The target is the microbial-type PARG catalytic domain-containing protein from Anaerotignum lactatifermentans.

Target sequence: MQESEKSLYTNRALYSPDVIFENNGGLISCDVITCASPNKSAAQKYCNVSNEENMEALKSRIKFLLDVAEDNSVNTLILGAYGAGVFGQSPTEVASVFVETLKNYDYHFANIIFAIPKGKNGNFECFKNVLLRK

Starting minibinder sequence: MRPEIAVMEALILRFRDRRTGEVVDFLAPRAERGRRVLARLADGTEVAFHARDGGRAAVQPRSADAPLDDLVLVEVRD

Predicted starting complex, target first:
Amino acid sequence: MQESEKSLYTNRALYSPDVIFENNGGLISCDVITCASPNKSAAQKYCNVSNEENMEALKSRIKFLLDVAEDNSVNTLILGAYGAGVFGQSPTEVASVFVETLKNYDYHFANIIFAIPKGKNGNFECFKNVLLRK
Amino acid sequence: MRPEIAVMEALILRFRDRRTGEVVDFLAPRAERGRRVLARLADGTEVAFHARDGGRAAVQPRSADAPLDDLVLVEVRD
């Protein structure tokens, strides 16, 4: 069972093209990338994972995720806080890894949207500050 | 070339997979003027996906068991 590699998981993804999102007769299609972020909370609580091991997994996973999107010719990518919720990643670290990865590799996305719930844990302001202040 | 990056307030949209019955949540940005509306909350807030952009993908940050298909909205949360 690969989902419990110290709860950091592995670089695995499903690409689901043309998923239909239906609401009361209205239909929208969107591709979906299903790709687990490392679960820092569980990894550190149960598996004695260091901050360094978690950061290595986070960097590797975010690059893998972006590579999957690129390989599928994604033009607009919509993300949440990618691990900075229940899985316990630092929002500053997640946002910084996205910035660094997008800087260090030649991707062809036109738009990336970080859709983040406002208000309860500071993630929205943190992502906004890291991603947009530069 | 760098992408345009946006950070947008999102709502949590809860869907049920029509085929499997599995419940999944997506984060969707609030609707902007002139965009297609997916849902409307009781307070009038509108939620949209960008239907006009080709090659659009949403990231679901969970373990991959099976591809998703045909999702029906069952709940919207702030």

However plausible they seem, all structures and binding effects here are computed, not measured.

## Candidate 1

Q: Is p.Met8Phe in the binder predicted to be deleterious to binding?

A: No, it is predicted to be neutral, and the starting design stays the incumbent. Both residues lie against target Ile113 and form backbone hydrogen bonds with target Phe114 and Ile116. This strand position seems to rely mostly on its backbone.

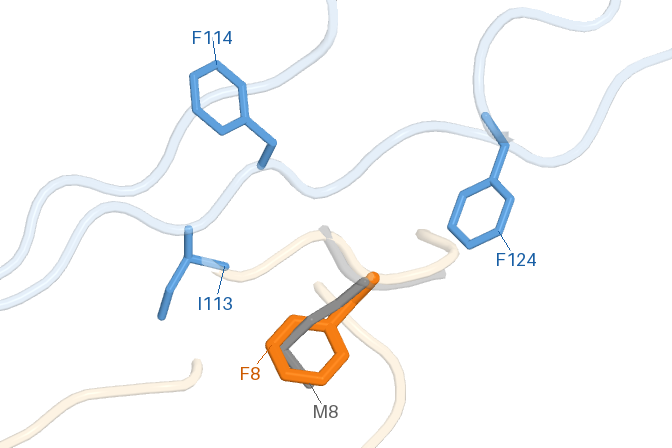
The p.Met8Phe site with target Ile113, Phe114 and Phe124; close-ups show the old side chain gray, the new one orange and target residues blue. Throughout, dashed lines are the polar contacts of just the one model drawn; a bond that most other predictions lack is treated as absent in the text.

## Candidate 2

Q: In predicted binding, is p.Phe49Val an improvement or a regression over the incumbent?

A: Neither; it performs on par and is not kept. This loop residue trades contact with target Phe21 for target Ile28, so one hydrophobic contact may substitute for another.

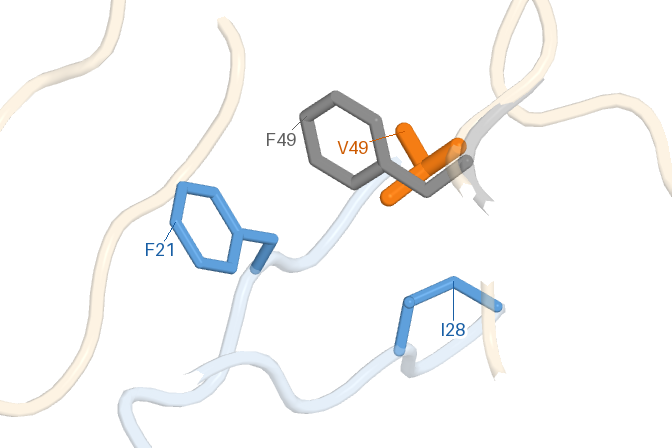
The p.Phe49Val site with target Phe21 and Ile28.

## Candidate 3

Q: Is p.Ala57Leu predicted to be the better binder?

A: No, predicted comparable, so the incumbent stands. Alanine, in a binder strand, touches target Asp31, Ile33 and Val74 and pairs its backbone with target Thr76 and Ile78. Leucine loses that pairing and rests against target Phe21 and Ile78, while nearby binder residues also lose contacts. The new hydrophobic packing may offset the losses.

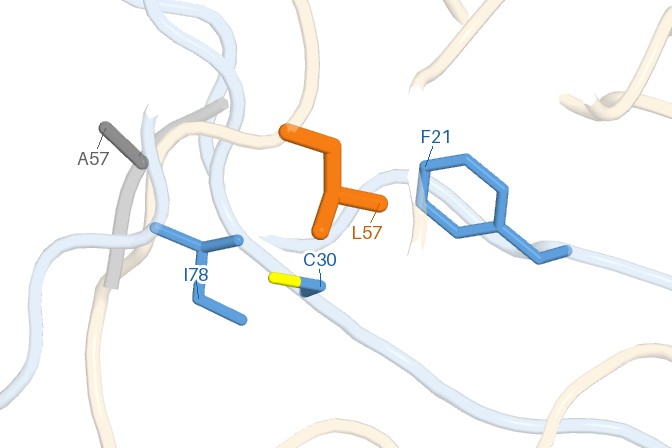
The p.Ala57Leu site with target Phe21, Cys30 and Ile78, the old binder overlaid on the new pose.

## Candidate 4

Q: Is p.Val7Arg + p.Gly54Tyr expected to harm binding?

A: Yes, severely in the prediction, and the pair is dropped. The variant has no reliably modelled placement. In the incumbent, strand residue Val7 nestles among target Phe124, Phe127, Lys128, Leu131 and Leu132, while loop residue Gly54 only grazes target Asn75. A charge in that largely hydrophobic patch is a plausible cause, but tyrosine could also strain the loop, and neither change is tested alone.

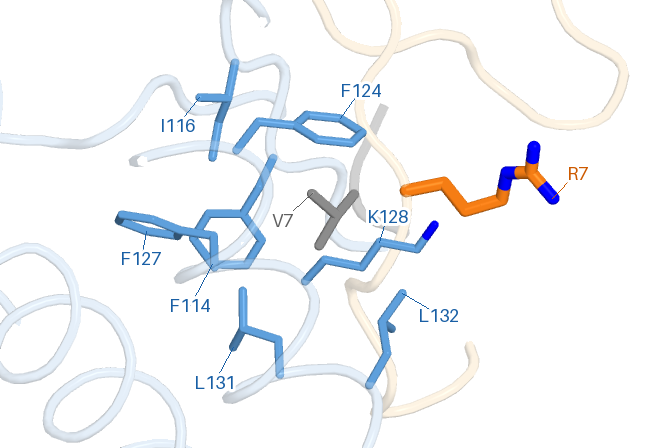
The p.Val7Arg site with target Phe124, Phe127, Leu131 and their neighbours, the variant overlaid on the earlier pose.

## Candidate 5

Q: Does p.Phe49Leu advance or set back predicted binding?

A: Neither; it is level with the incumbent, which remains. Leucine gives up target Phe21 and only brushes target Ile28 and Ile78, while binder Asp70 picks up target Ile20. As with valine, the aromatic ring appears dispensable.

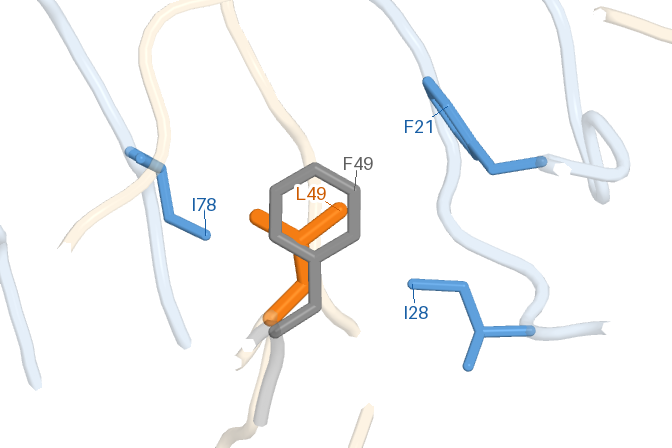
The p.Phe49Leu site with target Phe21, Ile28 and Ile78.

## Candidate 6

Q: Is p.Met8Val predicted to bind better?

A: No, about equally, and it is set aside. Valine keeps the backbone bonds and the contact with target Ile113, and adds target Ala115. Position 8 apparently accepts hydrophobic side chains of quite different shapes.

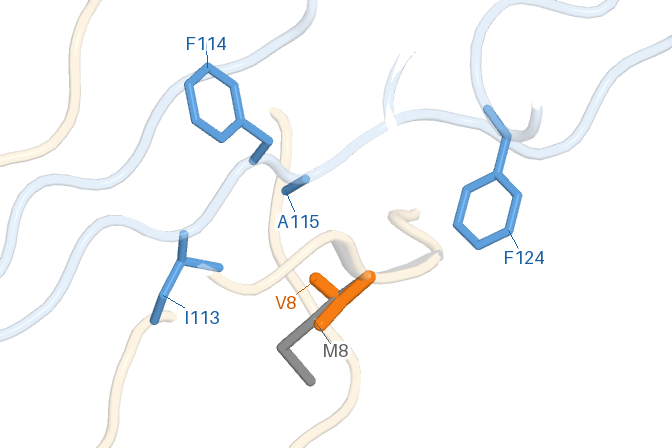
The p.Met8Val site with target Ile113, Phe114, Ala115 and Phe124.

## Candidate 7

Q: Is p.Leu27Pro deleterious to modelled binding?

A: No; it is advantageous and becomes the incumbent. Leucine at this binder strand position leans on target Pro117. Proline instead meets target Gly80 and Ala115, and binder Ile12 now contacts target Pro117. The compact ring probably fits closely against these small target residues, and may also stiffen the backbone.

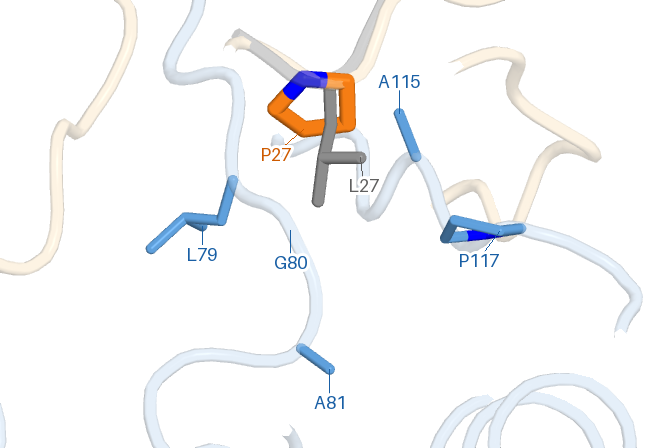
The p.Leu27Pro site with target Leu79, Gly80, Ala81, Ala115 and Pro117.

## Candidate 8

Q: Is p.Ala57Pro + p.Gln60Val a predicted improvement or regression?

A: An improvement, and both changes are carried forward. Pro57 leaves alanine's pairing with target Thr76 and Ile78 to touch target Cys30 and form a backbone bond with target Asp31. Gln60 lies against target Val32 and Thr34 and pairs with target Ile33 and Cys35; Val60 instead sits among target Leu65, Leu79 and Tyr82 and pairs with target Ile78.

These are contacts that binder Val59 makes in the starting design, so the strand seems to slide by one residue, placing the new valine in a hydrophobic site that suits it. Binder Gly55 and Arg56 lose some hydrogen bonds, while binder Ile5 gains target Leu102 and Leu132, and binder Pro27 gains target Leu79. Neither change can be credited alone.

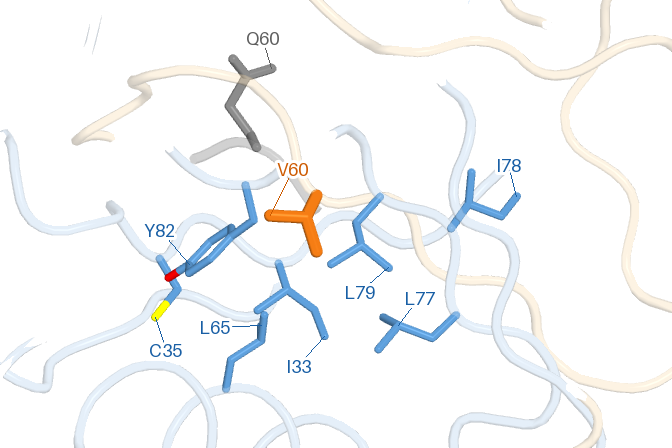
The p.Gln60Val site with target Ile33, Leu65, Leu79, Tyr82 and their neighbours.

## Candidate 9

Q: Is p.Met8Val + p.Pro27Leu predicted to be the better binder?

A: No, predicted worse, so the incumbent holds. Val8 again adds target Ala115. Binder Leu27 gives up proline's contacts with target Leu79 and Gly80 and returns to target Pro117, and binder Ile5, Pro29 and Val60 each lose some packing. Earlier, valine alone was neutral and proline alone helped, so losing proline is the likelier cause.

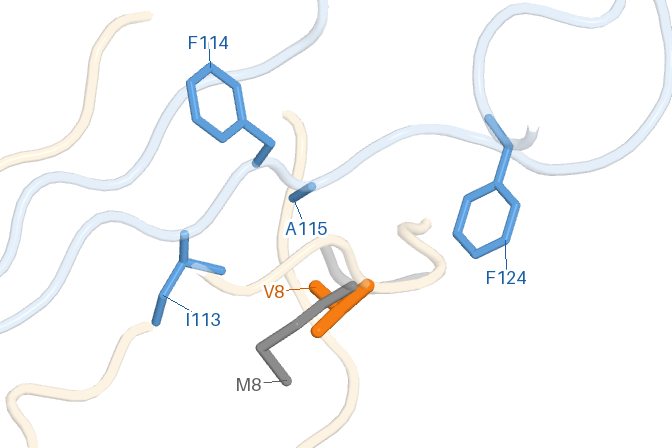
The p.Met8Val site with target Ile113, Phe114, Ala115 and Phe124.

## Candidate 10

Q: Is p.Ile5Met expected to hurt binding?

A: No, it is modelled as neutral and is not adopted. Isoleucine on this strand contacts target Leu102, Phe114, Leu131 and Leu132. Methionine exchanges the last for target Val99 and Ile112, but binder Val7 loses target Leu131 and Leu132. The longer chain seems merely to redistribute the hydrophobic packing.

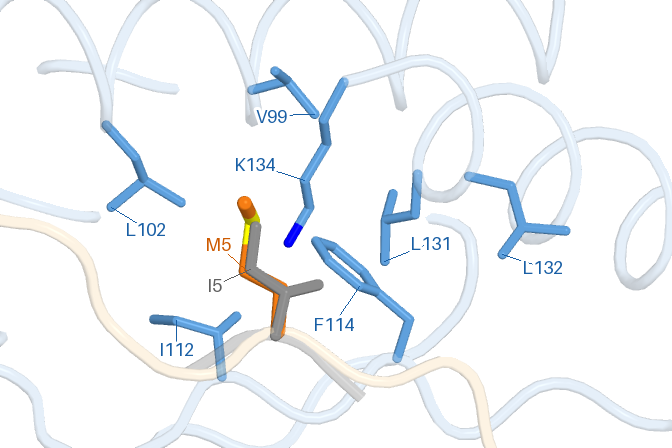
The p.Ile5Met site with target Val99, Leu102, Ile112, Phe114, Leu131 and their neighbours.

## Candidate 11

Q: For predicted binding, is p.Leu71Tyr an improvement or a regression?

A: A regression, and leucine stays. Both side chains on this strand touch target Val19 and Phe21, with backbone bonds to target Ile20 and Glu22, so the local contacts do not explain the result. Binder Ile5 loses target Leu102 and binder Ala64 loses target Thr34, hinting that the bulky ring disturbs the wider fit.

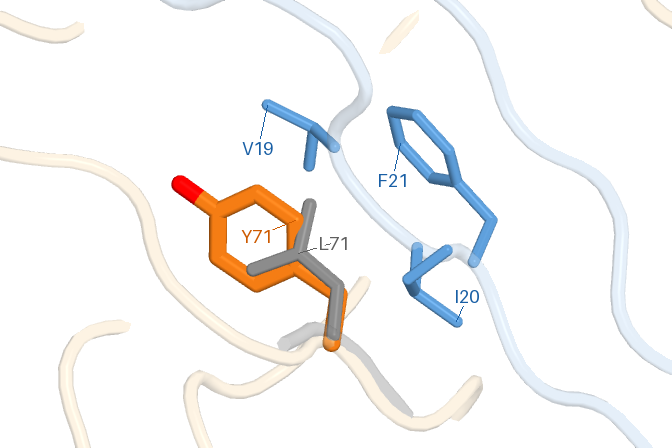
The p.Leu71Tyr site with target Val19, Ile20 and Phe21.

## Candidate 12

Q: Is p.Ala6Glu predicted to outperform the incumbent?

A: Yes, predicted better, and it takes over. Alanine offers only backbone bonds to target Ile112 and Phe114. Glutamate keeps them, hydrogen bonds to target Asn111 and lies along target Ile113. Its carbon stem and polar tip seem well matched to these neighbours on the target strand. Binder Pro3 also gains target Tyr107, and binder Arg52 gains target Asn75 and Ala110.

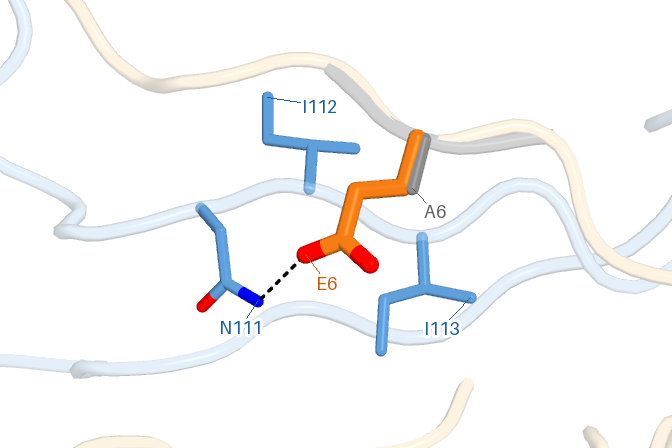
The p.Ala6Glu site with target Asn111, Ile112 and Ile113.

## Candidate 13

Q: Is p.Phe49Leu deleterious to predicted binding in the current incumbent?

A: No, it is neutral again, and phenylalanine stays. Both side chains now touch target Phe21, Cys30 and Ile78, though binder Arg52 loses target Ala110. Leucine appears to cover this hydrophobic surface about as well.

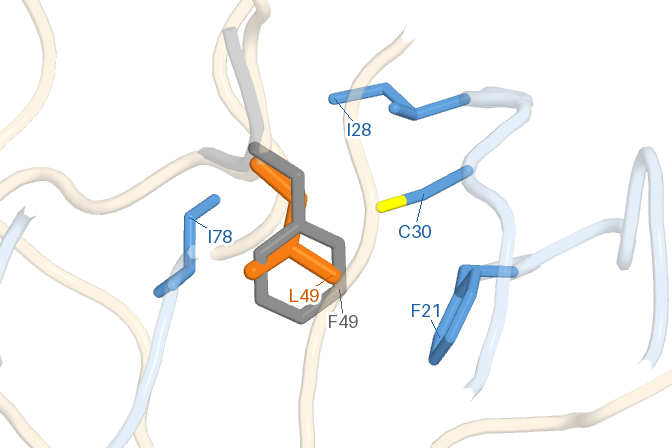
The p.Phe49Leu site with target Phe21, Ile28, Cys30 and Ile78.

## Candidate 14

Q: Is p.Leu71Met a step forward or back in modelled binding?

A: Neither; it performs on par and is not retained. Methionine preserves the backbone pairing and the contact with target Phe21 but loses target Val19, while binder Arg36 gains target Ile28. A flexible chain may be easier to accommodate here than tyrosine's ring.

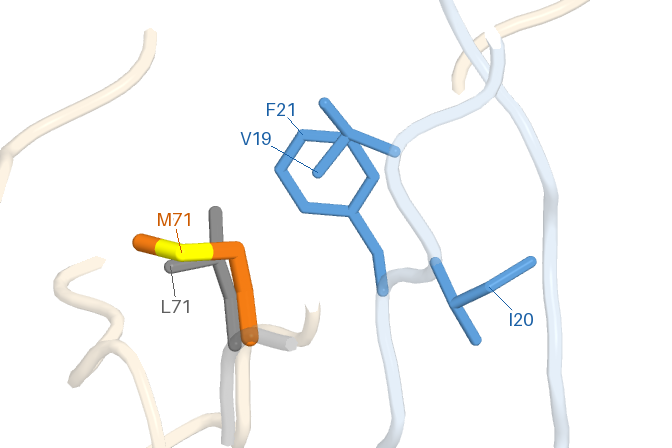
The p.Leu71Met site with target Val19, Ile20 and Phe21.

## Candidate 15

Q: Is p.Ala58Gln predicted to be the stronger binder?

A: No, predicted far worse, and it is discarded. Ala58 occupies the site once held by binder Ala57, touching target Asp31, Ile33 and Val74 and pairing with target Thr76 and Ile78. Glutamine moves to target Cys30 and Ile78 and pairs with target Asp31 and Ile33 instead. Binder Arg56 and Pro57 gain contacts, but binder Pro3, Glu4 and Ile5 lose some.

The site probably lacks room for glutamine, forcing the strand to move. Leucine also left this site in candidate 3, at no predicted cost, so glutamine's polarity or the different background may matter too.

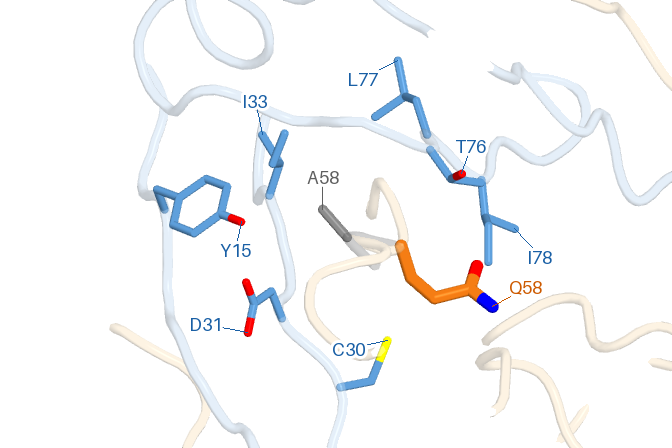
The p.Ala58Gln site with target Cys30, Asp31, Ile33, Thr76, Ile78 and their neighbours.

## Candidate 16

Q: Is p.Ile5Arg + p.Glu9Arg expected to impair binding?

A: Yes, greatly in the prediction, and the incumbent stands. No trustworthy bound arrangement emerges. On the incumbent's first strand, Ile5 sits among target Leu102, Phe114, Leu131 and Leu132, and Glu9 lies against target Lys118 and Phe124. Arginine could bury a charge at the former site or repel the lysine at the latter; the two effects are not separated.

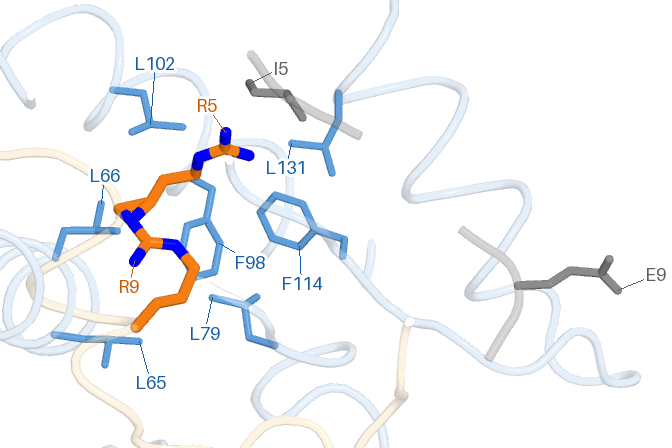
The p.Ile5Arg + p.Glu9Arg variant overlaid on the earlier pose, with target residues including Leu79, Phe98, Leu102, Phe114 and Leu131.

## What the target wants

The best design overall is candidate 12, carrying p.Ala6Glu + p.Leu27Pro + p.Ala57Pro + p.Gln60Val. It is predicted to bind far better than the starting design, with a confidently modelled interface.

Final sequence: MRPEIEVMEALILRFRDRRTGEVVDFPAPRAERGRRVLARLADGTEVAFHARDGGRPAVVPRSADAPLDDLVLVEVRD

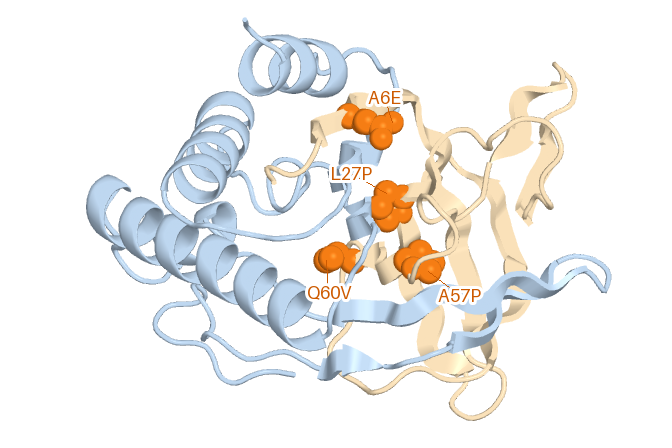
The final complex, with the target pale blue, the binder pale orange and side chains that differ from the start as orange spheres.

The predictions favor binder strands that pair with the target's backbone: binder residues 4 to 10 along target Ala110 to Ile116, 56 to 60 between the target stretches Asp31 to Ile33 and Asn75 to Ile78, and 69 to 73 along target Ile20 to Glu22.

On that framework, they favor hydrophobic side chains at binder positions 5 and 7, facing target Leu102, Phe114, Phe124 and Leu131, and glutamate at 6 to reach target Asn111. Proline suits position 27, beside target Gly80 and Ala115. Pro57 and Val60 are favored together, with a small alanine at 58. Positions 8 and 49 tolerate every hydrophobic replacement tried singly, and 71 takes leucine or methionine.

The predictions disfavor glutamine at binder position 58, tyrosine at 71 and probably a return to leucine at 27. Arginine at 5 or 7 also looks best avoided, although each was tried only alongside another change.